# Substitutions in a minibinder against a Pseudomonas thioredoxin family protein

The target is a thioredoxin family protein from Pseudomonas.

Target sequence: MPEMTILEDVQAARQQLQPVPRPRPCVVLLHVEHCPPCKQLHPEVERVARVTPDVDFFSFQAEGQDALCEELGVVGFPAQVFTDCQGNQNAVVGTNWTRINSALDKLLPEHLRLKPRSP

Starting binder sequence: MTDEEVIELLMRLMKEYATNENDYYVAGLLISAMDALESKGLVSAEASRELYDRIHDFVMDRRRNR

A model of the two together, with the target as the first chain:
Amino acid sequence: MPEMTILEDVQAARQQLQPVPRPRPCVVLLHVEHCPPCKQLHPEVERVARVTPDVDFFSFQAEGQDALCEELGVVGFPAQVFTDCQGNQNAVVGTNWTRINSALDKLLPEHLRLKPRSP
Amino acid sequence: MTDEEVIELLMRLMKEYATNENDYYVAGLLISAMDALESKGLVSAEASRELYDRIHDFVMDRRRNR
């Protein structure tokens, strides 16, 4: 069942976040403890993962990972890093489903694009 | 409040509450609050994007200058 794979440490996260070609596009959800918008967004992304079998979804608790976030241009949480099959990356901070769906659409050819999702 | 007034209020809060230890937390909360306002039609998508960009630039500039 396609669900989000939990990345257990920063080395696992960096492996999935490399800006290099890959066989499948991916989304990495970056979240931290004591973050109400993270708690709101996380189940919504899980739902999208279940209906998006052509994209690999991961989550990573990024507490204390300033170096990684600076490299990615991530300035806050929750954040999602979208990596396409050519290794192009785009990050979205926050809970804005218009921006999130736009980033997801860029990962997929037109016939595989998700239906619009909003909370 | 106008969209511009909302942007200036949230940027004032970002600047007032941000510390070296919590800037990502404050930025994420303020971006997410603006996202909620946009979803309810209380601010325009343009204003929401402007706030996003201003917070992004503020945090990146602050960290570059450490």

All structures and binding outcomes described here are computed predictions, and none comes from an assay.

## Candidate 1: H56R

H56R, in helix 3 of the binder, underperforms the starting design in silico by a wide margin. The original His56 rests against target Val75 and hydrogen-bonds to the backbone of target Gly73, both in one loop. With arginine, no reliable binding arrangement is predicted. A flat ring may suit the valine surface better than a long, flexible, charged side chain. The starting design remains the reference, the best design so far.

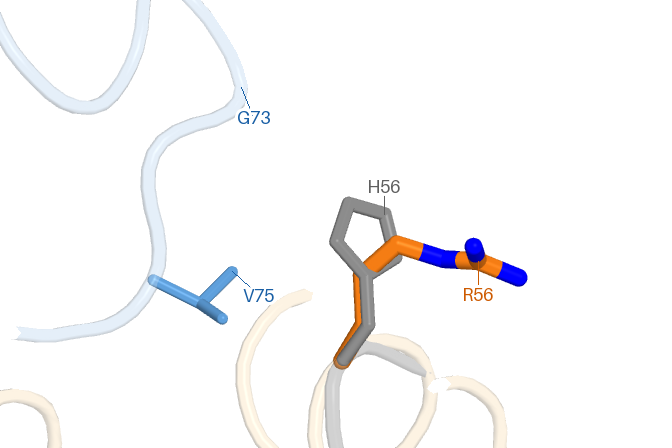
H56R near target Gly73 and Val75, with the variant overlaid on the earlier pose, the old side chain in gray, the new one in orange and target residues in blue. In every panel, a dashed line is a polar contact in that particular model; the text goes by what most predictions agree on, which may be fewer bonds.

## Candidate 2: Y24L

With Y24L in helix 2, the binder outperforms the reference in silico. Tyr24 lies against target Asp66, Cys69, Val75, Gly76 and Phe77 and hydrogen-bonds to the backbone of target Val74. Leucine gives up that bond and the Asp66 contact but keeps the rest. The remaining patch is largely nonpolar, so a smaller aliphatic side chain plausibly fits it well without burying a hydroxyl. Y24L is carried forward into the new reference.

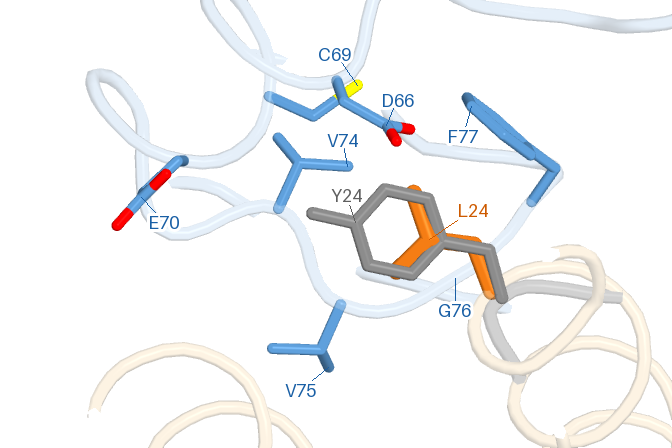
Y24L with target Asp66, Cys69, Glu70 and Val74 through Phe77.

## Candidate 3: S32I

The helix 2 substitution S32I underperforms severely in silico. Ser32 sits against target Pro37, whereas the isoleucine variant cannot be placed on the target with confidence. Although proline offers a nonpolar surface, the gap here may be too narrow for a larger, β-branched side chain. Serine is retained.

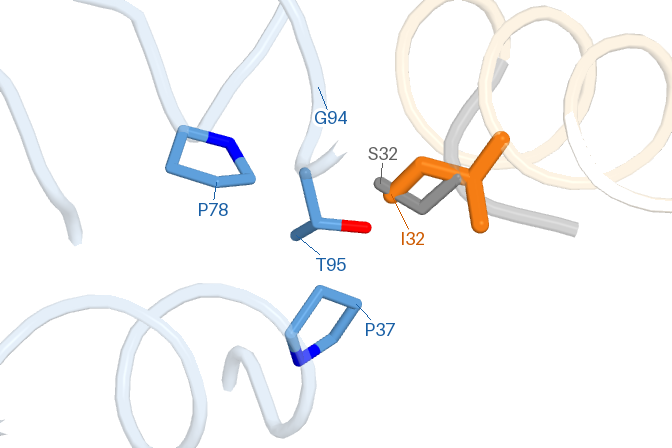
S32I with target Pro37, Pro78, Gly94 and Thr95.

## Candidate 4: A27L

A27L, also in helix 2, underperforms the reference in silico. Ala27 only grazes target Val75 and Gly76. In the variant the binder adopts a different pose, with Leu27 against target Val51 and Leu114, outside the original site. The added bulk may be hard to accommodate beside the Val75 loop, making another hydrophobic patch competitive. The reference keeps alanine.

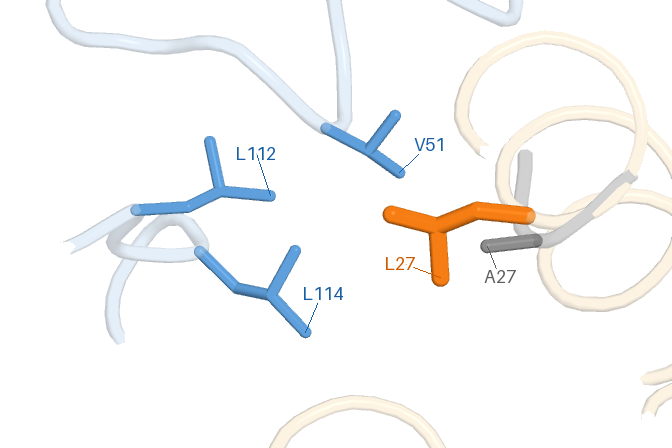
A27L with target Val51, Leu112 and Leu114, the old binder overlaid on the new pose.

## Candidate 5: R49Y

Introducing R49Y into helix 3 gives a candidate that underperforms in silico. Binder Arg49 makes only marginal contact with target Arg99, while tyrosine lies against it. Replacing a like charge with an aromatic ring looks reasonable near arginine, so the contacts do not explain the decline. The substitution is dropped.

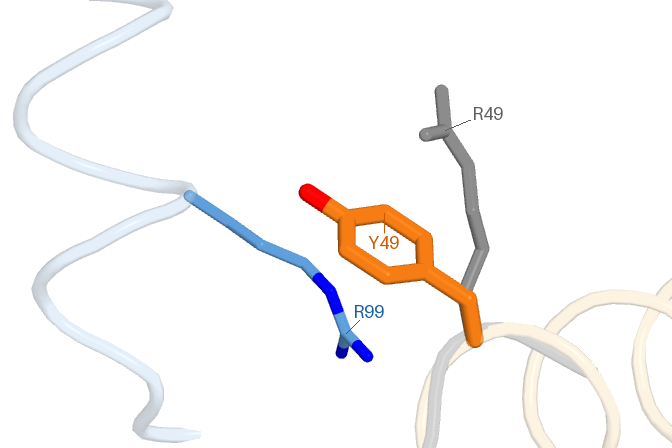
R49Y beside target Arg99.

## Candidate 6: Y52L

Y52L, in helix 3, underperforms the reference in silico by a large margin. Tyr52 contacts target Val93 and Arg99 and hydrogen-bonds to the backbone of Val93, which lies in a strand. The leucine variant yields no dependable model of the complex. Leucine is shorter and has neither ring nor hydroxyl, so it probably cannot serve this mixed polar and nonpolar surface. Tyr52 stays.

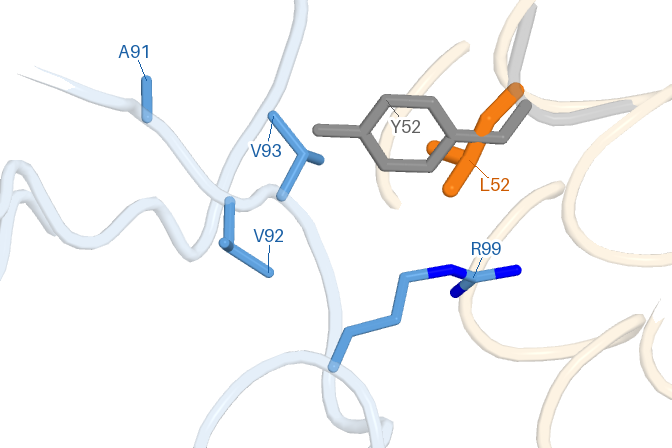
Y52L with target Ala91, Val92, Val93 and Arg99, the variant overlaid on the earlier pose.

## Candidate 7: E38V

The candidate carrying E38V in helix 2 underperforms in silico. Glu38 hydrogen-bonds to target Asn96, and valine makes no persistent contact with the target. A short nonpolar side chain cannot replace that bond, which is a likely reason for the result. The reference is unchanged.

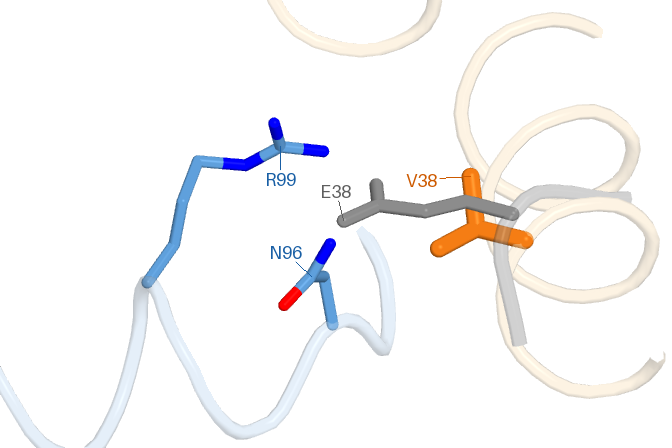
E38V with target Asn96 and Arg99.

## Candidate 8: G28A+H56Y

G28A+H56Y, which alters helices 2 and 3, underperforms greatly in silico. In the reference, Gly28 lightly brushes target Gly76, Phe77 and Val93, and His56 rests on target Val75. The double variant has no credible predicted pose. A methyl group at position 28 could obstruct the close approach of the helix, or the larger ring at 56 could be poorly accommodated. This candidate alone cannot distinguish the two, and neither substitution is kept.

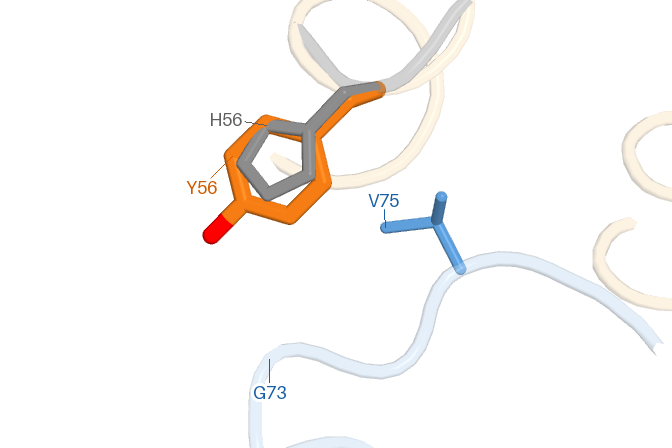
H56Y with target Gly73 and Val75, the variant overlaid on the earlier pose.

## Candidate 9: D35L+Y52R

Combining D35L in helix 2 with Y52R in helix 3 produces a binder that underperforms sharply in silico. Binder Asp35 lies against target Thr95 and Asn96, hydrogen-bonds to their backbones and forms a salt bridge with target Arg99. Tyr52 engages target Val93 and Arg99. With both replaced, the prediction settles on no trustworthy arrangement.

Leucine cannot make the polar interactions of aspartate, and arginine at 52 would bring positive charge toward Arg99. Either could be responsible, and both are discarded.

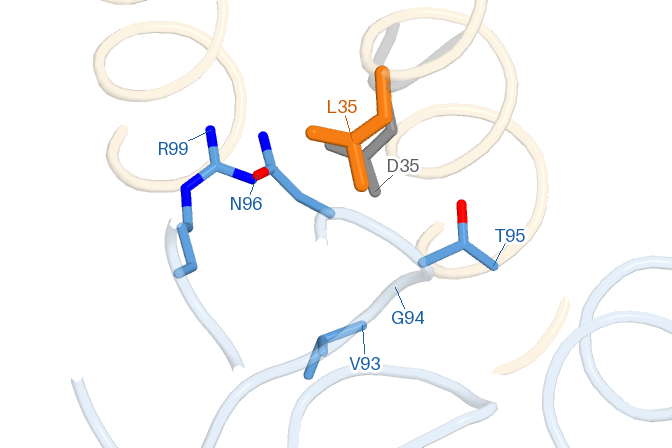
D35L with target Val93 through Asn96 and Arg99, the variant overlaid on the earlier pose.

## Candidate 10: Y25F

Y25F, in helix 2, performs about level with the reference in silico. Tyr25 hydrogen-bonds to the backbone of target His34. Phenylalanine lacks the hydroxyl and instead lies against target Cys35. The hydrogen bond therefore seems dispensable, or is offset by ring packing. The reference retains tyrosine.

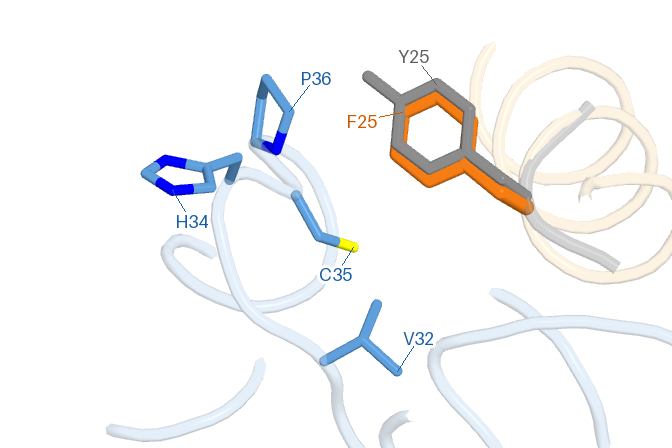
Y25F with target Val32, His34, Cys35 and Pro36.

## Candidate 11: L24Y+R66K

L24Y+R66K, which restores the original helix 2 tyrosine and changes the binder's C-terminal residue, underperforms in silico. Tyr24 keeps the contacts of leucine and again reaches target Asp66, but without its earlier hydrogen bond to target Val74. The salt bridge from binder Arg66 to target Asp66 disappears, as lysine finds no lasting partner. Binder Arg63 gains contact with target Glu70.

The outcome agrees with the preference for leucine in candidate 2, although the lost salt bridge may also contribute. Leu24 and Arg66 remain in the reference.

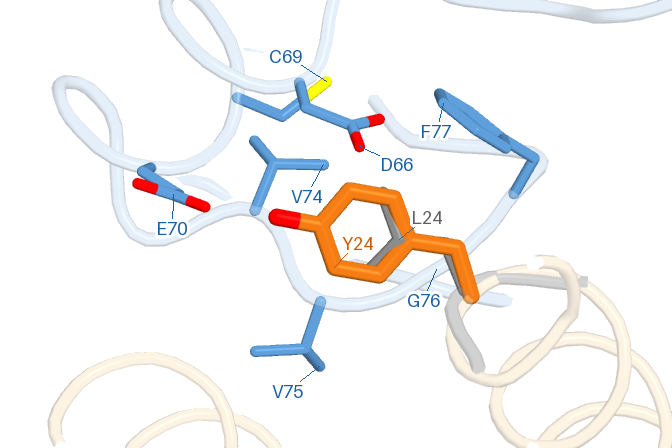
L24Y with target Asp66, Cys69, Glu70 and Val74 through Phe77.

## Candidate 12: A36G+S48G

A36G+S48G, in helices 2 and 3 respectively, outperforms the reference in silico. Binder position 36 has no stable target contact before or after. Ser48 hydrogen-bonds to target Arg99 through both backbone and side chain, whereas Gly48 only skims it.

The contacts do not account for the gain, particularly as glycine usually destabilizes helices. Removing side chains might let the helices or Arg99 settle differently, but neither substitution can be credited separately. Both enter the new reference.

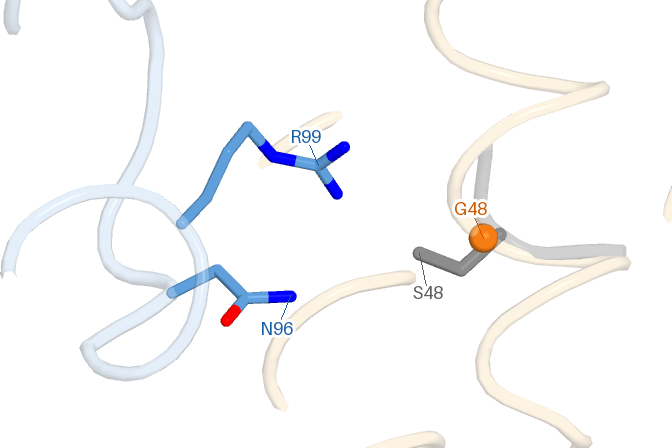
S48G with target Asn96 and Arg99.

## Candidate 13: E38D+M60K

In silico, E38D+M60K underperforms the reference substantially. In helix 2, Asp38 preserves the hydrogen bond of glutamate to target Asn96. In helix 3, Lys60 contacts target Val75 as methionine does. Since the contacts persist, they leave the large decline unexplained. The shorter acid could strain the geometry, or a charge beside valine could be costly. Neither change is adopted.

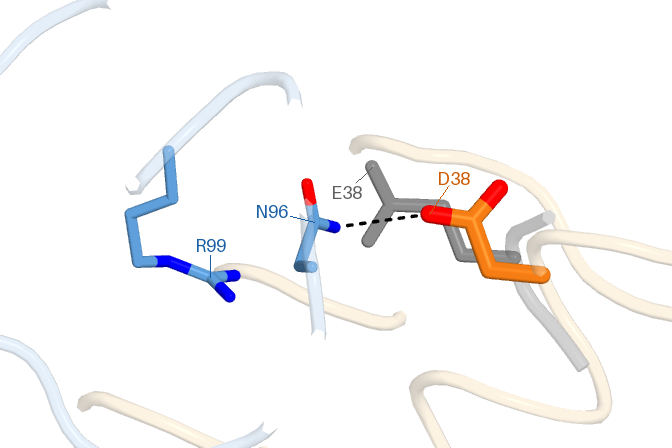
E38D with target Asn96 and Arg99.

## Candidate 14: G48E

G48E, in helix 3, markedly underperforms the reference in silico. Where glycine scarcely meets target Arg99, glutamate forms a salt bridge with it and hydrogen-bonds to target Asn96. At the same time, binder Asp35 loses its salt bridge to Arg99 and binder Glu38 loses its bond to Asn96. The new acid appears to compete for partners that are already engaged, displacing interactions that may be more valuable. Gly48 is retained.

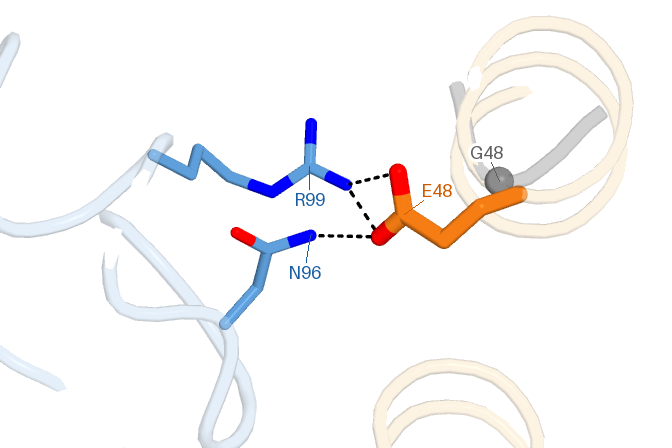
G48E with target Asn96 and Arg99.

## Candidate 15: H56Y

On its own, H56Y in helix 3 roughly matches the reference in silico. Tyrosine rests on target Val75 as histidine does, while contacts elsewhere shift. Binder Glu38 gains a salt bridge to target Arg99, the backbone of binder Ala45 hydrogen-bonds to that arginine, and binder Arg49 brings a like charge close to it. Binder Leu24 loses target Gly76, and Tyr52 loses both its bond to the Val93 backbone and its contact with Arg99. These changes may cancel, and His56 stays.

Tolerance of tyrosine supports a preference for rings at position 56. It also points toward G28A as the difficulty in candidate 8, although the reference has changed since then.

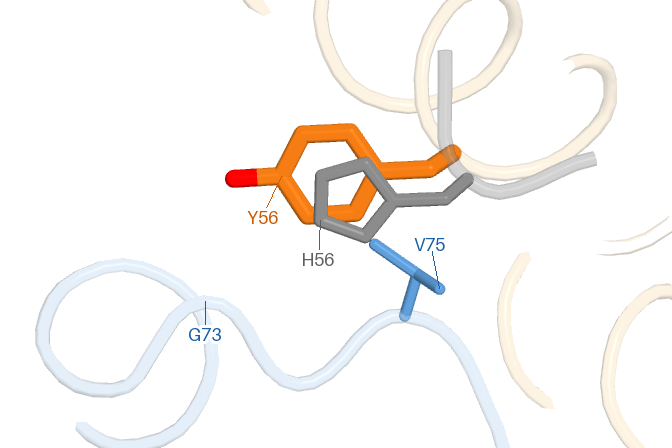
H56Y with target Gly73 and Val75.

## Candidate 16: D23Y

The helix 2 substitution D23Y outperforms the reference in silico. Asp23 is at the fringe of target Val75, and tyrosine makes no sustained target contact. The differences appear at the binder's C-terminal end. Arg63 gives up its salt bridge to target Asp66, lies against target Glu70 and hydrogen-bonds to the backbone of target Val74. Binder Arg66 gains a salt bridge to Glu70.

The benefit is therefore probably indirect. Removing a negative charge near this acidic part of the target may let the arginines rearrange. D23Y is carried forward.

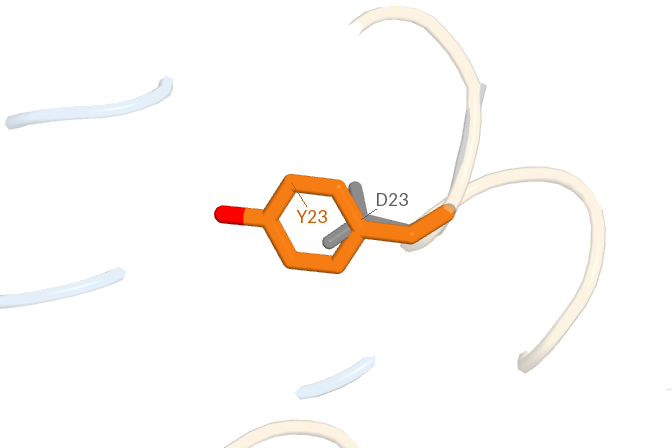
D23Y, with no target residue near enough to be drawn.

## Final design

Candidate 16 is the best design overall and carries D23Y+Y24L+A36G+S48G. It outperforms the starting design in silico by a wide margin, and its interface is predicted with confidence.

Final binder sequence: MTDEEVIELLMRLMKEYATNENYLYVAGLLISAMDGLESKGLVSAEAGRELYDRIHDFVMDRRRNR

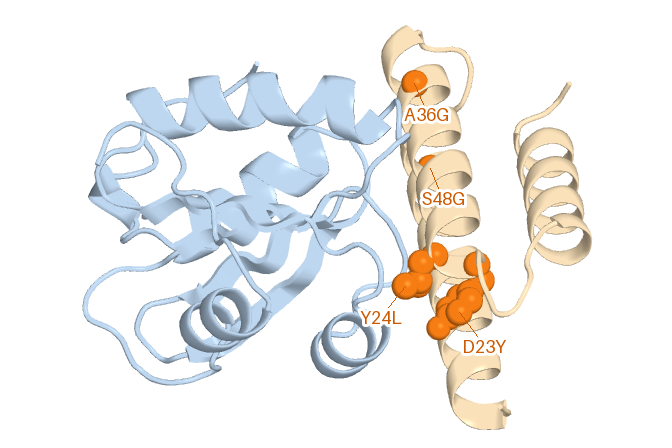
The complete final complex, with the target in pale blue, the binder in pale orange and side chains that differ from the start as orange spheres.

## What the predictions favor against this target

The predictions favor nonpolar coverage of target Cys69 and the Val75 to Phe77 loop. Leucine suits binder position 24 better than tyrosine, while Val59 and a ring at 56, histidine or tyrosine, cover target Val75. Binder Ile31 and Tyr52 meet target Val93, and tyrosine is strongly preferred to leucine at 52. Binder Leu29 and Ser32 meet target Pro37, and either tyrosine or phenylalanine serves at 25, beside target Cys35.

Around target Thr95, Asn96 and Arg99, the favored arrangement pairs binder Asp35 and Glu38 with a small residue at 48. Binder Arg63 and Arg66 complement target Glu70, and position 23 does better with tyrosine than with aspartate despite lacking a steady contact.

The predictions disfavor added bulk at binder positions 27, 32 and probably 28, valine at 38, tyrosine at 49, arginine at 56 and a competing acid at 48. A new contact does not by itself improve predicted binding, especially when it displaces an existing one.